Scientist: Which surface of the target does the binder cover? The target is an Hpt domain-containing protein from Halomonas alkaliantarctica, and the design is a 63-residue minibinder.

Target sequence: MNTPTLSAFTMTELLDTSTLAAMRETLGEEMCRELIERFLERLNARHRRMSQSLARKDRCDLAEAAHAMKGAASTMGCIGLAGIATVLERQAHSASLETLYSHIEELTLLSEQTQRMLVQQGYICSLHA

Starting binder sequence: MIEISEEDLEKFVEELQELYSFYLKVVEESRRAGDVEEGREKARQFARLFRRMARNFLRSQRQ

Modelled complex:
Amino acid sequence: MNTPTLSAFTMTELLDTSTLAAMRETLGEEMCRELIERFLERLNARHRRMSQSLARKDRCDLAEAAHAMKGAASTMGCIGLAGIATVLERQAHSASLETLYSHIEELTLLSEQTQRMLVQQGYICSLHA
Amino acid sequence: MIEISEEDLEKFVEELQELYSFYLKVVEESRRAGDVEEGREKARQFARLFRRMARNFLRSQRQ
Repeated sequence: MNTPTLSAFTMTELLDTSTLAAMRETLGEEMCRELIERFLERLNARHRRMSQSLARKDRCDLAEAAHAMKGAASTMGCIGLAGIATVLERQAHSASLETLYSHIEELTLLSEQTQRMLVQQGYICSLHA
Repeated sequence: MIEISEEDLEKFVEELQELYSFYLKVVEESRRAGDVEEGREKARQFARLFRRMARNFLRSQRQ
């Protein structure tokens, strides 16, 4: 029985819907979208920093960037991203480079899935790259 | 006991600064419309949102 697929992530695995709903109710649609888009811009920059740190074998910088992503993602209700950032932070100094590259690939997938879910739920209008 | 570094606090505040800017915009719009009770209700809603986001951040520091 083949069961795990990349499309197995549910909304509640990726998003804290109570936090996002509170944001939308409090801010209205347009301002909520703007806040989320600015967060995604910072997320993309942190993702790039983590990839660059790993390419330089700079485990300390990788851990610092992962720590920052964990806090920001948690604050904004992106719990899937917070989870992978936590793994990267915890393993930055101990895991093999191969394992860390695998985690960065998972981060890329979760970022894409999170953005797709945000579009599907009406929080943003289009995917960000 | 949860310890929050000054760097962590600065990053959390950075996220809140954008939200605070949006809060001021919403309150000003209510004030210009002359809707005092709406403005007060919006302020209460923002306070609840700020507290929720602070709790989310603090919980992340335990992980």

Colleague: Its two helices lie across a helical face. There the target offers a hydrophobic patch around Met23, Leu27, Met31 and Leu35, a positively charged stretch with Arg42 and Arg46, and a run from His67 to Thr75 rich in small side chains. Every structure and effect on binding here comes from prediction, so each is a plausible estimate rather than a measurement.

Scientist: Let's compare each variant with the baseline, the best design so far. What do p.Met53Leu, p.Asn56Thr and p.Phe57Ala do in the binder's second helix?

Colleague: They make a far poorer predicted binder. In the baseline, Met53 rests on the target's Thr75, Asn56 hydrogen-bonds to its Thr19, and Phe57 covers its Gly71. The variant cannot be placed reliably. Smaller side chains may leave gaps, but no single mutation can be blamed.

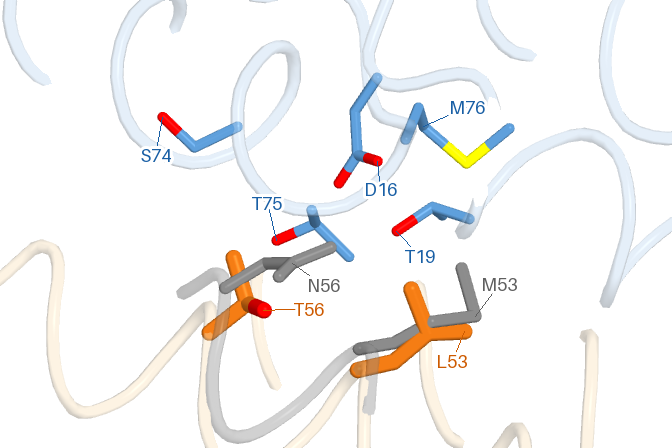
Binder mutations p.Asn56Thr and p.Met53Leu are overlaid on the baseline pose near target Thr19, Ser74 and Thr75, with old side chains gray, new ones orange and target residues blue. In every panel, a dashed line is a polar contact in that particular model; the text goes by what most predictions agree on, which may be fewer bonds.

Scientist: What about p.Phe22Leu with p.Lys25Arg, in the first helix?

Colleague: Predicted affinity is essentially unchanged. Phe22 lies against the target's Met31 and Glu34, whereas leucine meets its Leu27, Met31 and Leu35. Lys25 only grazes target Met31, while arginine leans on it and forms a salt bridge with Glu34. The new contacts bring no net gain, so the baseline stays.

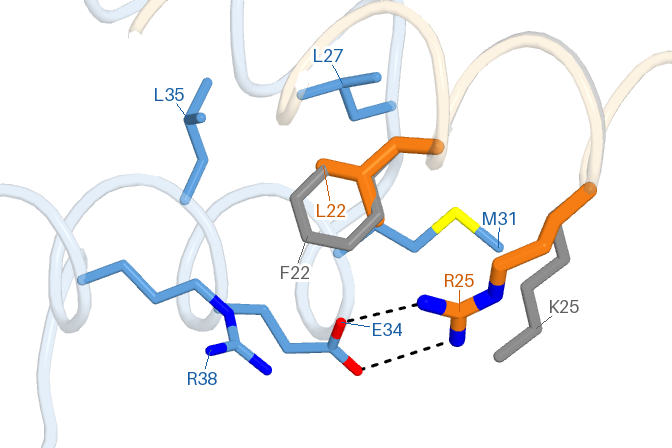
Binder mutations p.Phe22Leu and p.Lys25Arg appear with target Leu27, Met31, Glu34 and Leu35.

Scientist: And p.Ser60Ala, near the end of the second helix?

Colleague: It is about as good a predicted binder, and is not adopted. Serine and alanine both make a backbone hydrogen bond with the target's Lys70, so the hydroxyl seems dispensable.

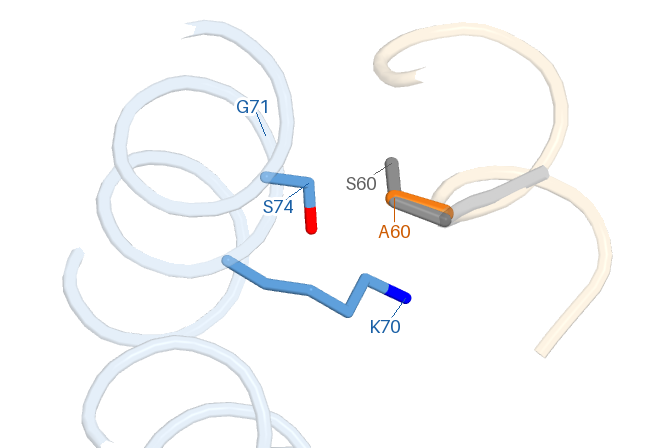
Binder mutation p.Ser60Ala is shown beside target Lys70, Gly71 and Ser74.

Scientist: How do p.Gln45Leu, p.Phe46Trp and p.Phe57Trp fare together?

Colleague: Predicted affinity is lower. Binder position 45 still just brushes the target's Thr26. Trp46 sits on target Thr26 and Leu27, and Trp57 on target Gly71, as the phenylalanines do. The larger rings may fit less comfortably, but the unchanged partners don't explain the decline.

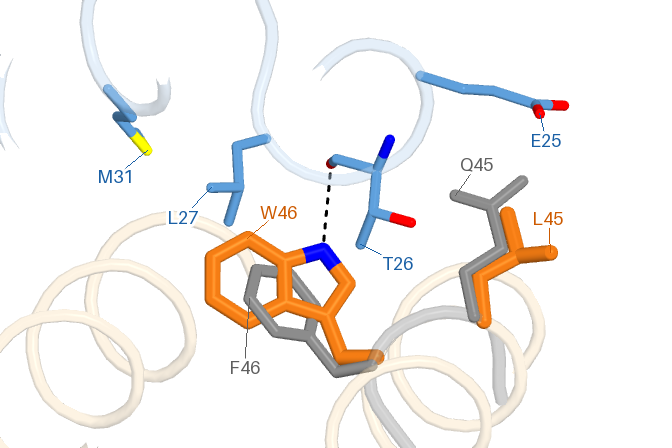
Binder mutations p.Phe46Trp and p.Gln45Leu appear with target Glu25, Thr26 and Leu27.

Scientist: What does p.Phe46Ser do alone?

Colleague: It gives a much poorer predicted binder. The ring covers the target's Thr26 and Leu27, while serine hardly reaches Thr26. Elsewhere, binder Asp8 loses its packing against target His67, and binder Phe22 loses target Glu34. The hydrophobic bulk of Phe46 probably helps seat the whole binder.

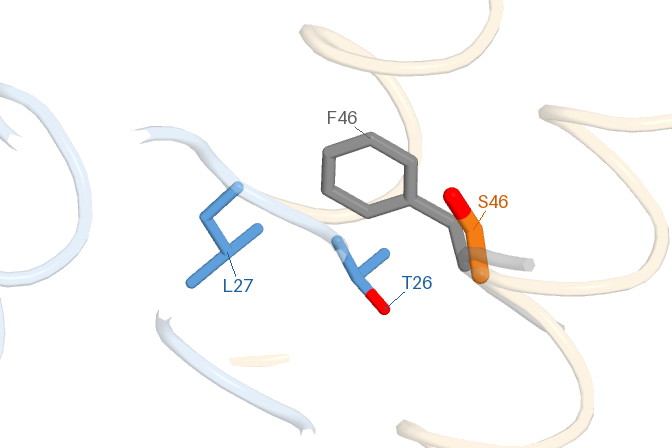
Binder mutation p.Phe46Ser is shown with target Thr26 and Leu27.

Scientist: Take p.Lys11Glu, p.Phe46Leu and p.Arg52Ser.

Colleague: Predicted affinity falls steeply. In the baseline, Lys11 skims the target's Ala68, Phe46 covers its Thr26 and Leu27, and Arg52 lies along its Ser18 and Thr19. The variant has no dependable placement. Shrinking two packing residues is a plausible cause, though the mutations cannot be separated.

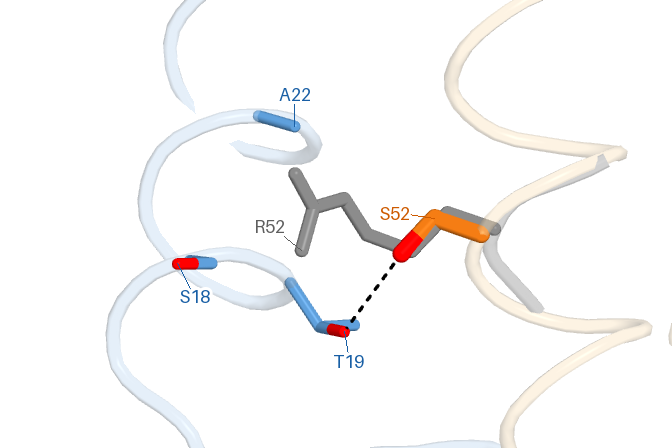
Binder mutation p.Arg52Ser appears with target Ser18, Thr19 and Ala22.

Scientist: What happens with p.Glu15Met, p.Leu19Phe and p.Leu49Met?

Colleague: This is a far poorer predicted binder, with an uncertain position on the target. Glu15 normally forms salt bridges with the target's Arg42 and Arg46. Leu19 nestles against its Leu27 and Leu35, and Leu49 against its Ala22, Met23 and Thr26. Lost charge pairing or reshaped hydrophobic packing could each contribute.

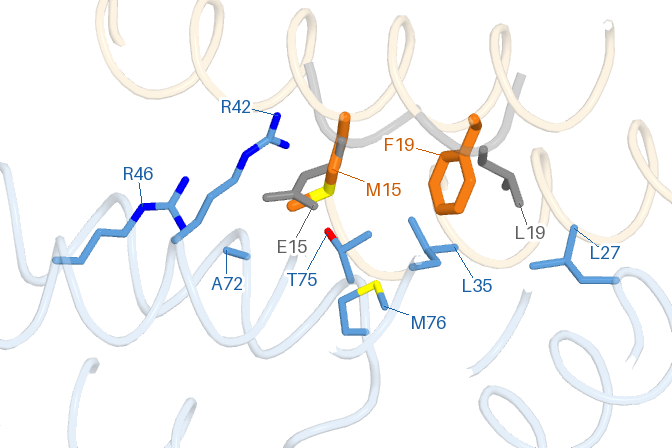
Binder mutations p.Glu15Met and p.Leu19Phe are shown with target Leu27, Leu35, Arg42 and Arg46.

Scientist: And p.Gln45Ala with p.Gln61Met, both in the second helix?

Colleague: The pair makes a better predicted binder and becomes the baseline. Position 45 stays at the fringe of the target's Thr26. Gln61 only brushes target His67 and Gly71, whereas methionine settles against His67. A flexible, nonpolar side chain may suit that ring, and alanine may steady the helix, but neither effect is isolated.

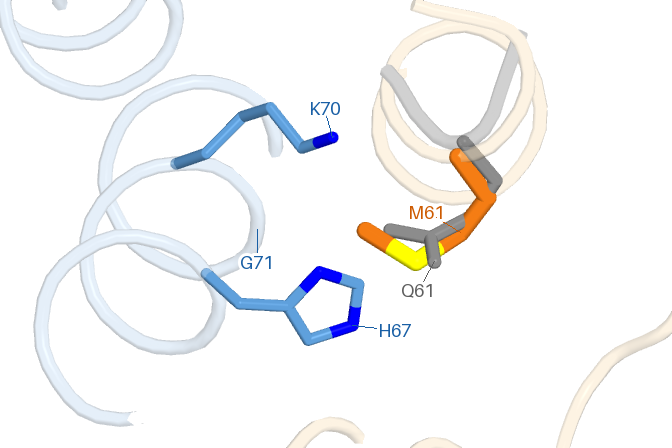
Binder mutation p.Gln61Met appears with target His67, Lys70 and Gly71.

Scientist: What is the effect of p.Leu49Tyr?

Colleague: Predicted affinity is much lower. Leucine fits against the target's Ala22, Met23 and Thr26, and with tyrosine no clear binding arrangement emerges. A long ring with a polar tip probably suits that space badly.

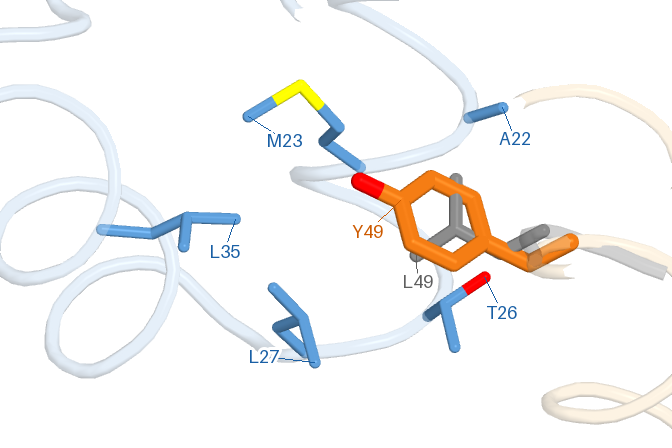
Binder mutation p.Leu49Tyr is overlaid on the baseline pose beside target Ala22, Met23, Thr26 and Leu27.

Scientist: How about p.Phe12Asp in the first helix?

Colleague: That variant is a much poorer predicted binder. Phe12 presses against the target's Thr75, and without it the docking is uncertain. Aspartate removes a broad hydrophobic surface and probably puts a charge where burying it is costly.

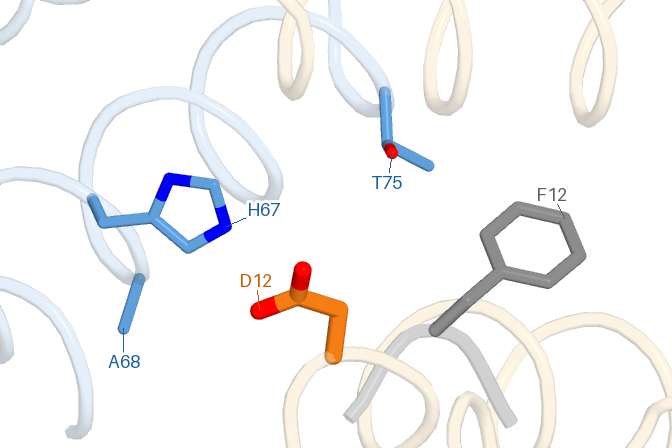
Binder mutation p.Phe12Asp is overlaid on the baseline pose near target His67, Ala68 and Thr75.

Scientist: And p.Leu49Val?

Colleague: Predicted affinity drops sharply, and the placement is unreliable. Valine is hydrophobic but shorter and less comfortable in a helix, so it may not reach the target's Ala22, Met23 and Thr26 as leucine does. Together with tyrosine, it suggests that this site selects for shape.

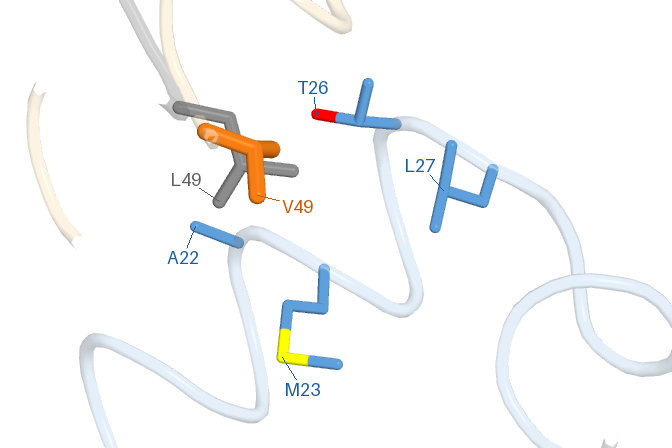
Binder mutation p.Leu49Val is shown with target Ala22, Met23, Thr26 and Leu27.

Scientist: What comes of p.Asp8Ala, p.Lys11Glu and p.Lys42Phe?

Colleague: Predicted affinity is higher, and all three enter the baseline. Neither lysine has a steady target contact. Glu11 now forms salt bridges with the target's Arg42 and Arg46 and touches its Ala72, while binder Phe42 meets target Thr26. Asp8 hydrogen-bonds to target His67, whereas alanine rests on Ala68.

Around them, binder Glu3 and Ser5 gain backbone hydrogen bonds with target His67, and binder Glu7 pairs with target Arg46. Binder Glu15 loses that arginine, and binder Gln63 loses a backbone hydrogen bond with target Arg90. Facing arginines with an acid makes chemical sense, but the credit belongs to the set, and p.Lys11Glu fares badly in its earlier combination.

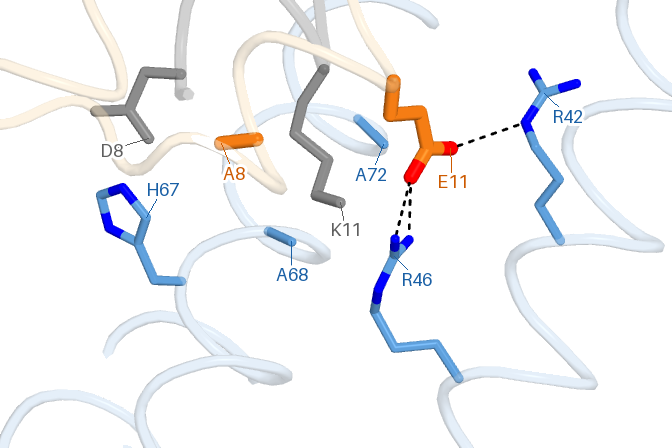
Binder mutations p.Lys11Glu and p.Asp8Ala appear with target Arg42, Arg46, His67 and Ala68.

Scientist: What about p.Glu3Ser, in the opening loop, with p.Ser60Glu?

Colleague: They yield a far poorer predicted binder. Position 3 keeps its backbone hydrogen bond with the target's His67. Ser60 here lightly touches target Lys70, Gly71 and Ser74, while glutamate lies against Lys70 and hydrogen-bonds to Ser74. These added contacts don't explain the loss, and either mutation could be responsible.

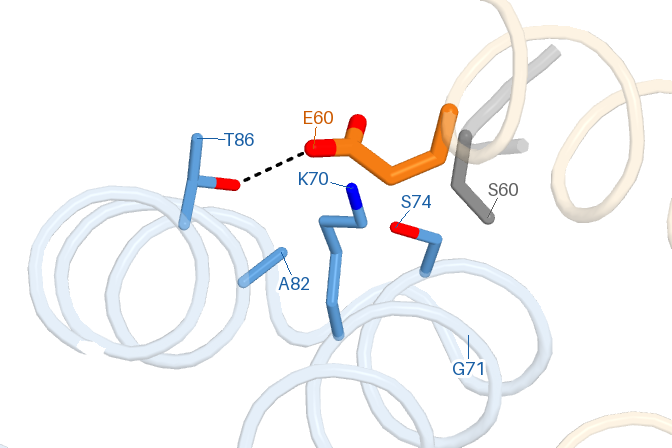
Binder mutation p.Ser60Glu is shown with target Lys70, Gly71 and Ser74.

Scientist: How does p.Glu15Ile do?

Colleague: It is a better predicted binder and is carried forward. Glutamate's salt bridge with the target's Arg42 gives way to isoleucine packing against its Thr75 and Met76. Binder Phe46 gains target Leu27, while binder Phe22 loses target Leu35, and binder Lys25 and Val26 lose target Met31.

With binder Glu11 already pairing with the arginines, position 15 is probably more useful filling nonpolar space. The earlier methionine there lacks that neighbor and comes with other mutations, so it is no clean comparison.

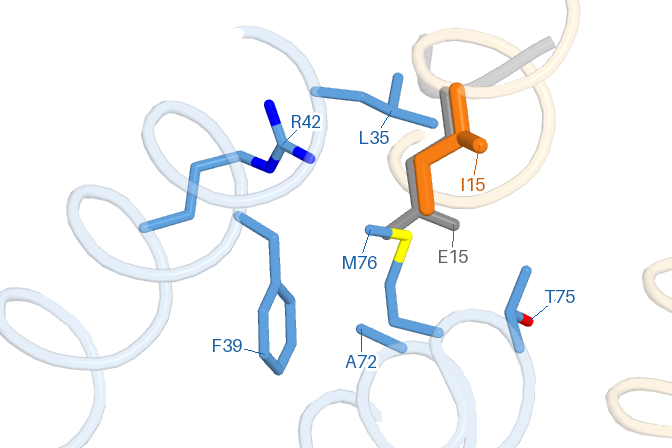
Binder mutation p.Glu15Ile appears with target Arg42, Thr75 and Met76.

Scientist: Consider p.Ser5Ala, p.Ala8Glu and p.Met61Leu.

Colleague: Predicted affinity is far lower. Binder position 5 loses its backbone hydrogen bond with the target's His67, as does binder Glu3, and Leu61 scarcely reaches the ring that methionine rests on. Position 8 trades packing against target Ala68 for a hydrogen bond and packing with His67. That apparently fails to replace the wider grip on the histidine, though the individual effects are unknown.

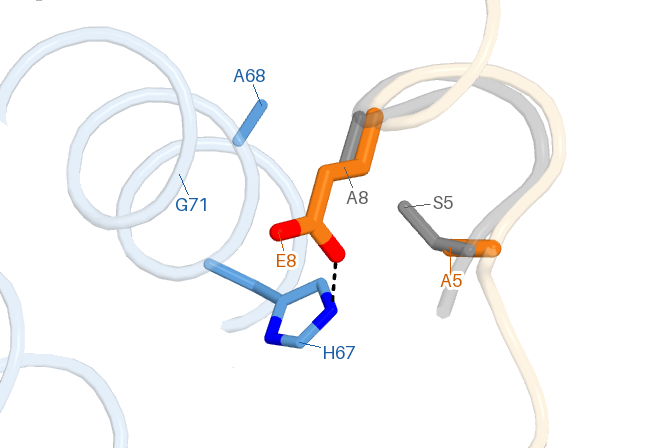
Binder mutations p.Ala8Glu and p.Ser5Ala are shown with target His67, Ala68 and Gly71.

Scientist: What does p.Arg52Tyr do?

Colleague: The result is a much poorer predicted binder. Arginine lies along the target's Ser18 and Thr19, but tyrosine keeps only Ser18, although binder Phe42 picks up target Thr26. A long, flexible side chain may follow this polar edge better than a rigid ring.

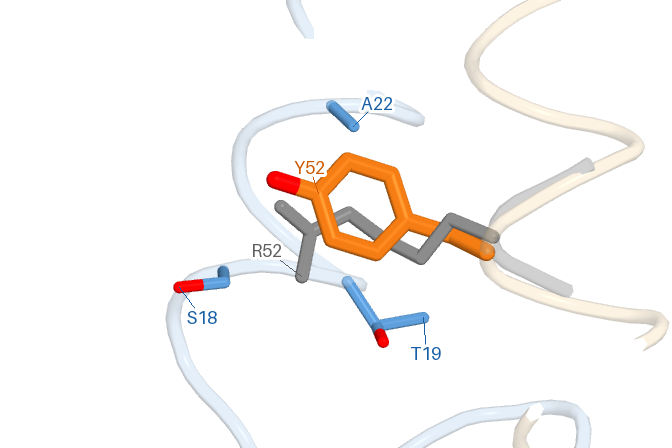
Binder mutation p.Arg52Tyr appears with target Ser18, Thr19 and Ala22.

Scientist: And p.Ser60Ala on the current baseline?

Colleague: Predicted affinity is about the same, so serine stays. Alanine keeps the backbone hydrogen bond with the target's Lys70 and also nudges against it, while binder Gln63 gains a backbone hydrogen bond with target Arg90. Again, either small side chain seems acceptable.

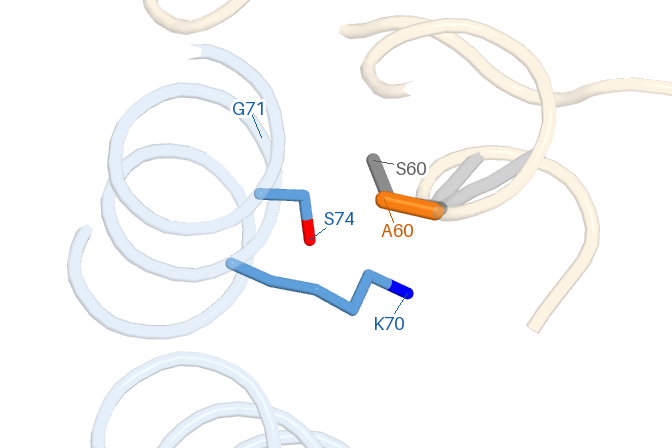
Binder mutation p.Ser60Ala is shown with target Lys70, Gly71 and Ser74.

Scientist: Which design is best overall?

Colleague: The one carrying p.Asp8Ala, p.Lys11Glu, p.Glu15Ile, p.Lys42Phe, p.Gln45Ala and p.Gln61Met. It is a far better predicted binder than the starting design, and its interface is modelled with confidence.

Final binder sequence: MIEISEEALEEFVEILQELYSFYLKVVEESRRAGDVEEGREFARAFARLFRRMARNFLRSMRQ

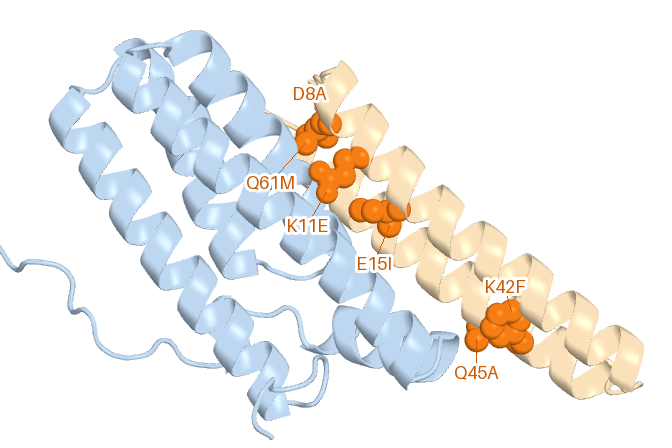
The whole final complex has the target in pale blue, the binder in pale orange and side chains that differ from the start as orange spheres.

Scientist: So what does this target want from a binder?

Colleague: The predictions favor well-fitted hydrophobic side chains bordered by acids. The binder's Leu19, Phe22, Phe46 and Leu49 cover the patch around target Leu27, while its Phe12, Ile15 and Met53 gather around target Thr75. Single mutations support leucine at 49, phenylalanine at 12 and 46, and isoleucine at 15. The binder's Glu7, Glu11, Glu14 and Glu18 face the target's Arg38, Arg42, Arg46 and Arg49.

At the edges, the predictions favor binder Arg52 along target Ser18 and Thr19, and accept serine or alanine at binder position 60. With evidence only from combinations, they also favor keeping binder Asn56 by target Thr19, Phe57 over target Gly71, Ala8 on target Ala68, and Met61 and the opening loop against target His67.

In the binder, they argue against aspartate at 12, serine at 46, tyrosine or valine at 49, and tyrosine at 52. An extra hydrogen bond or salt bridge is no guarantee of higher predicted affinity, and is probably worth little if the surrounding fit suffers.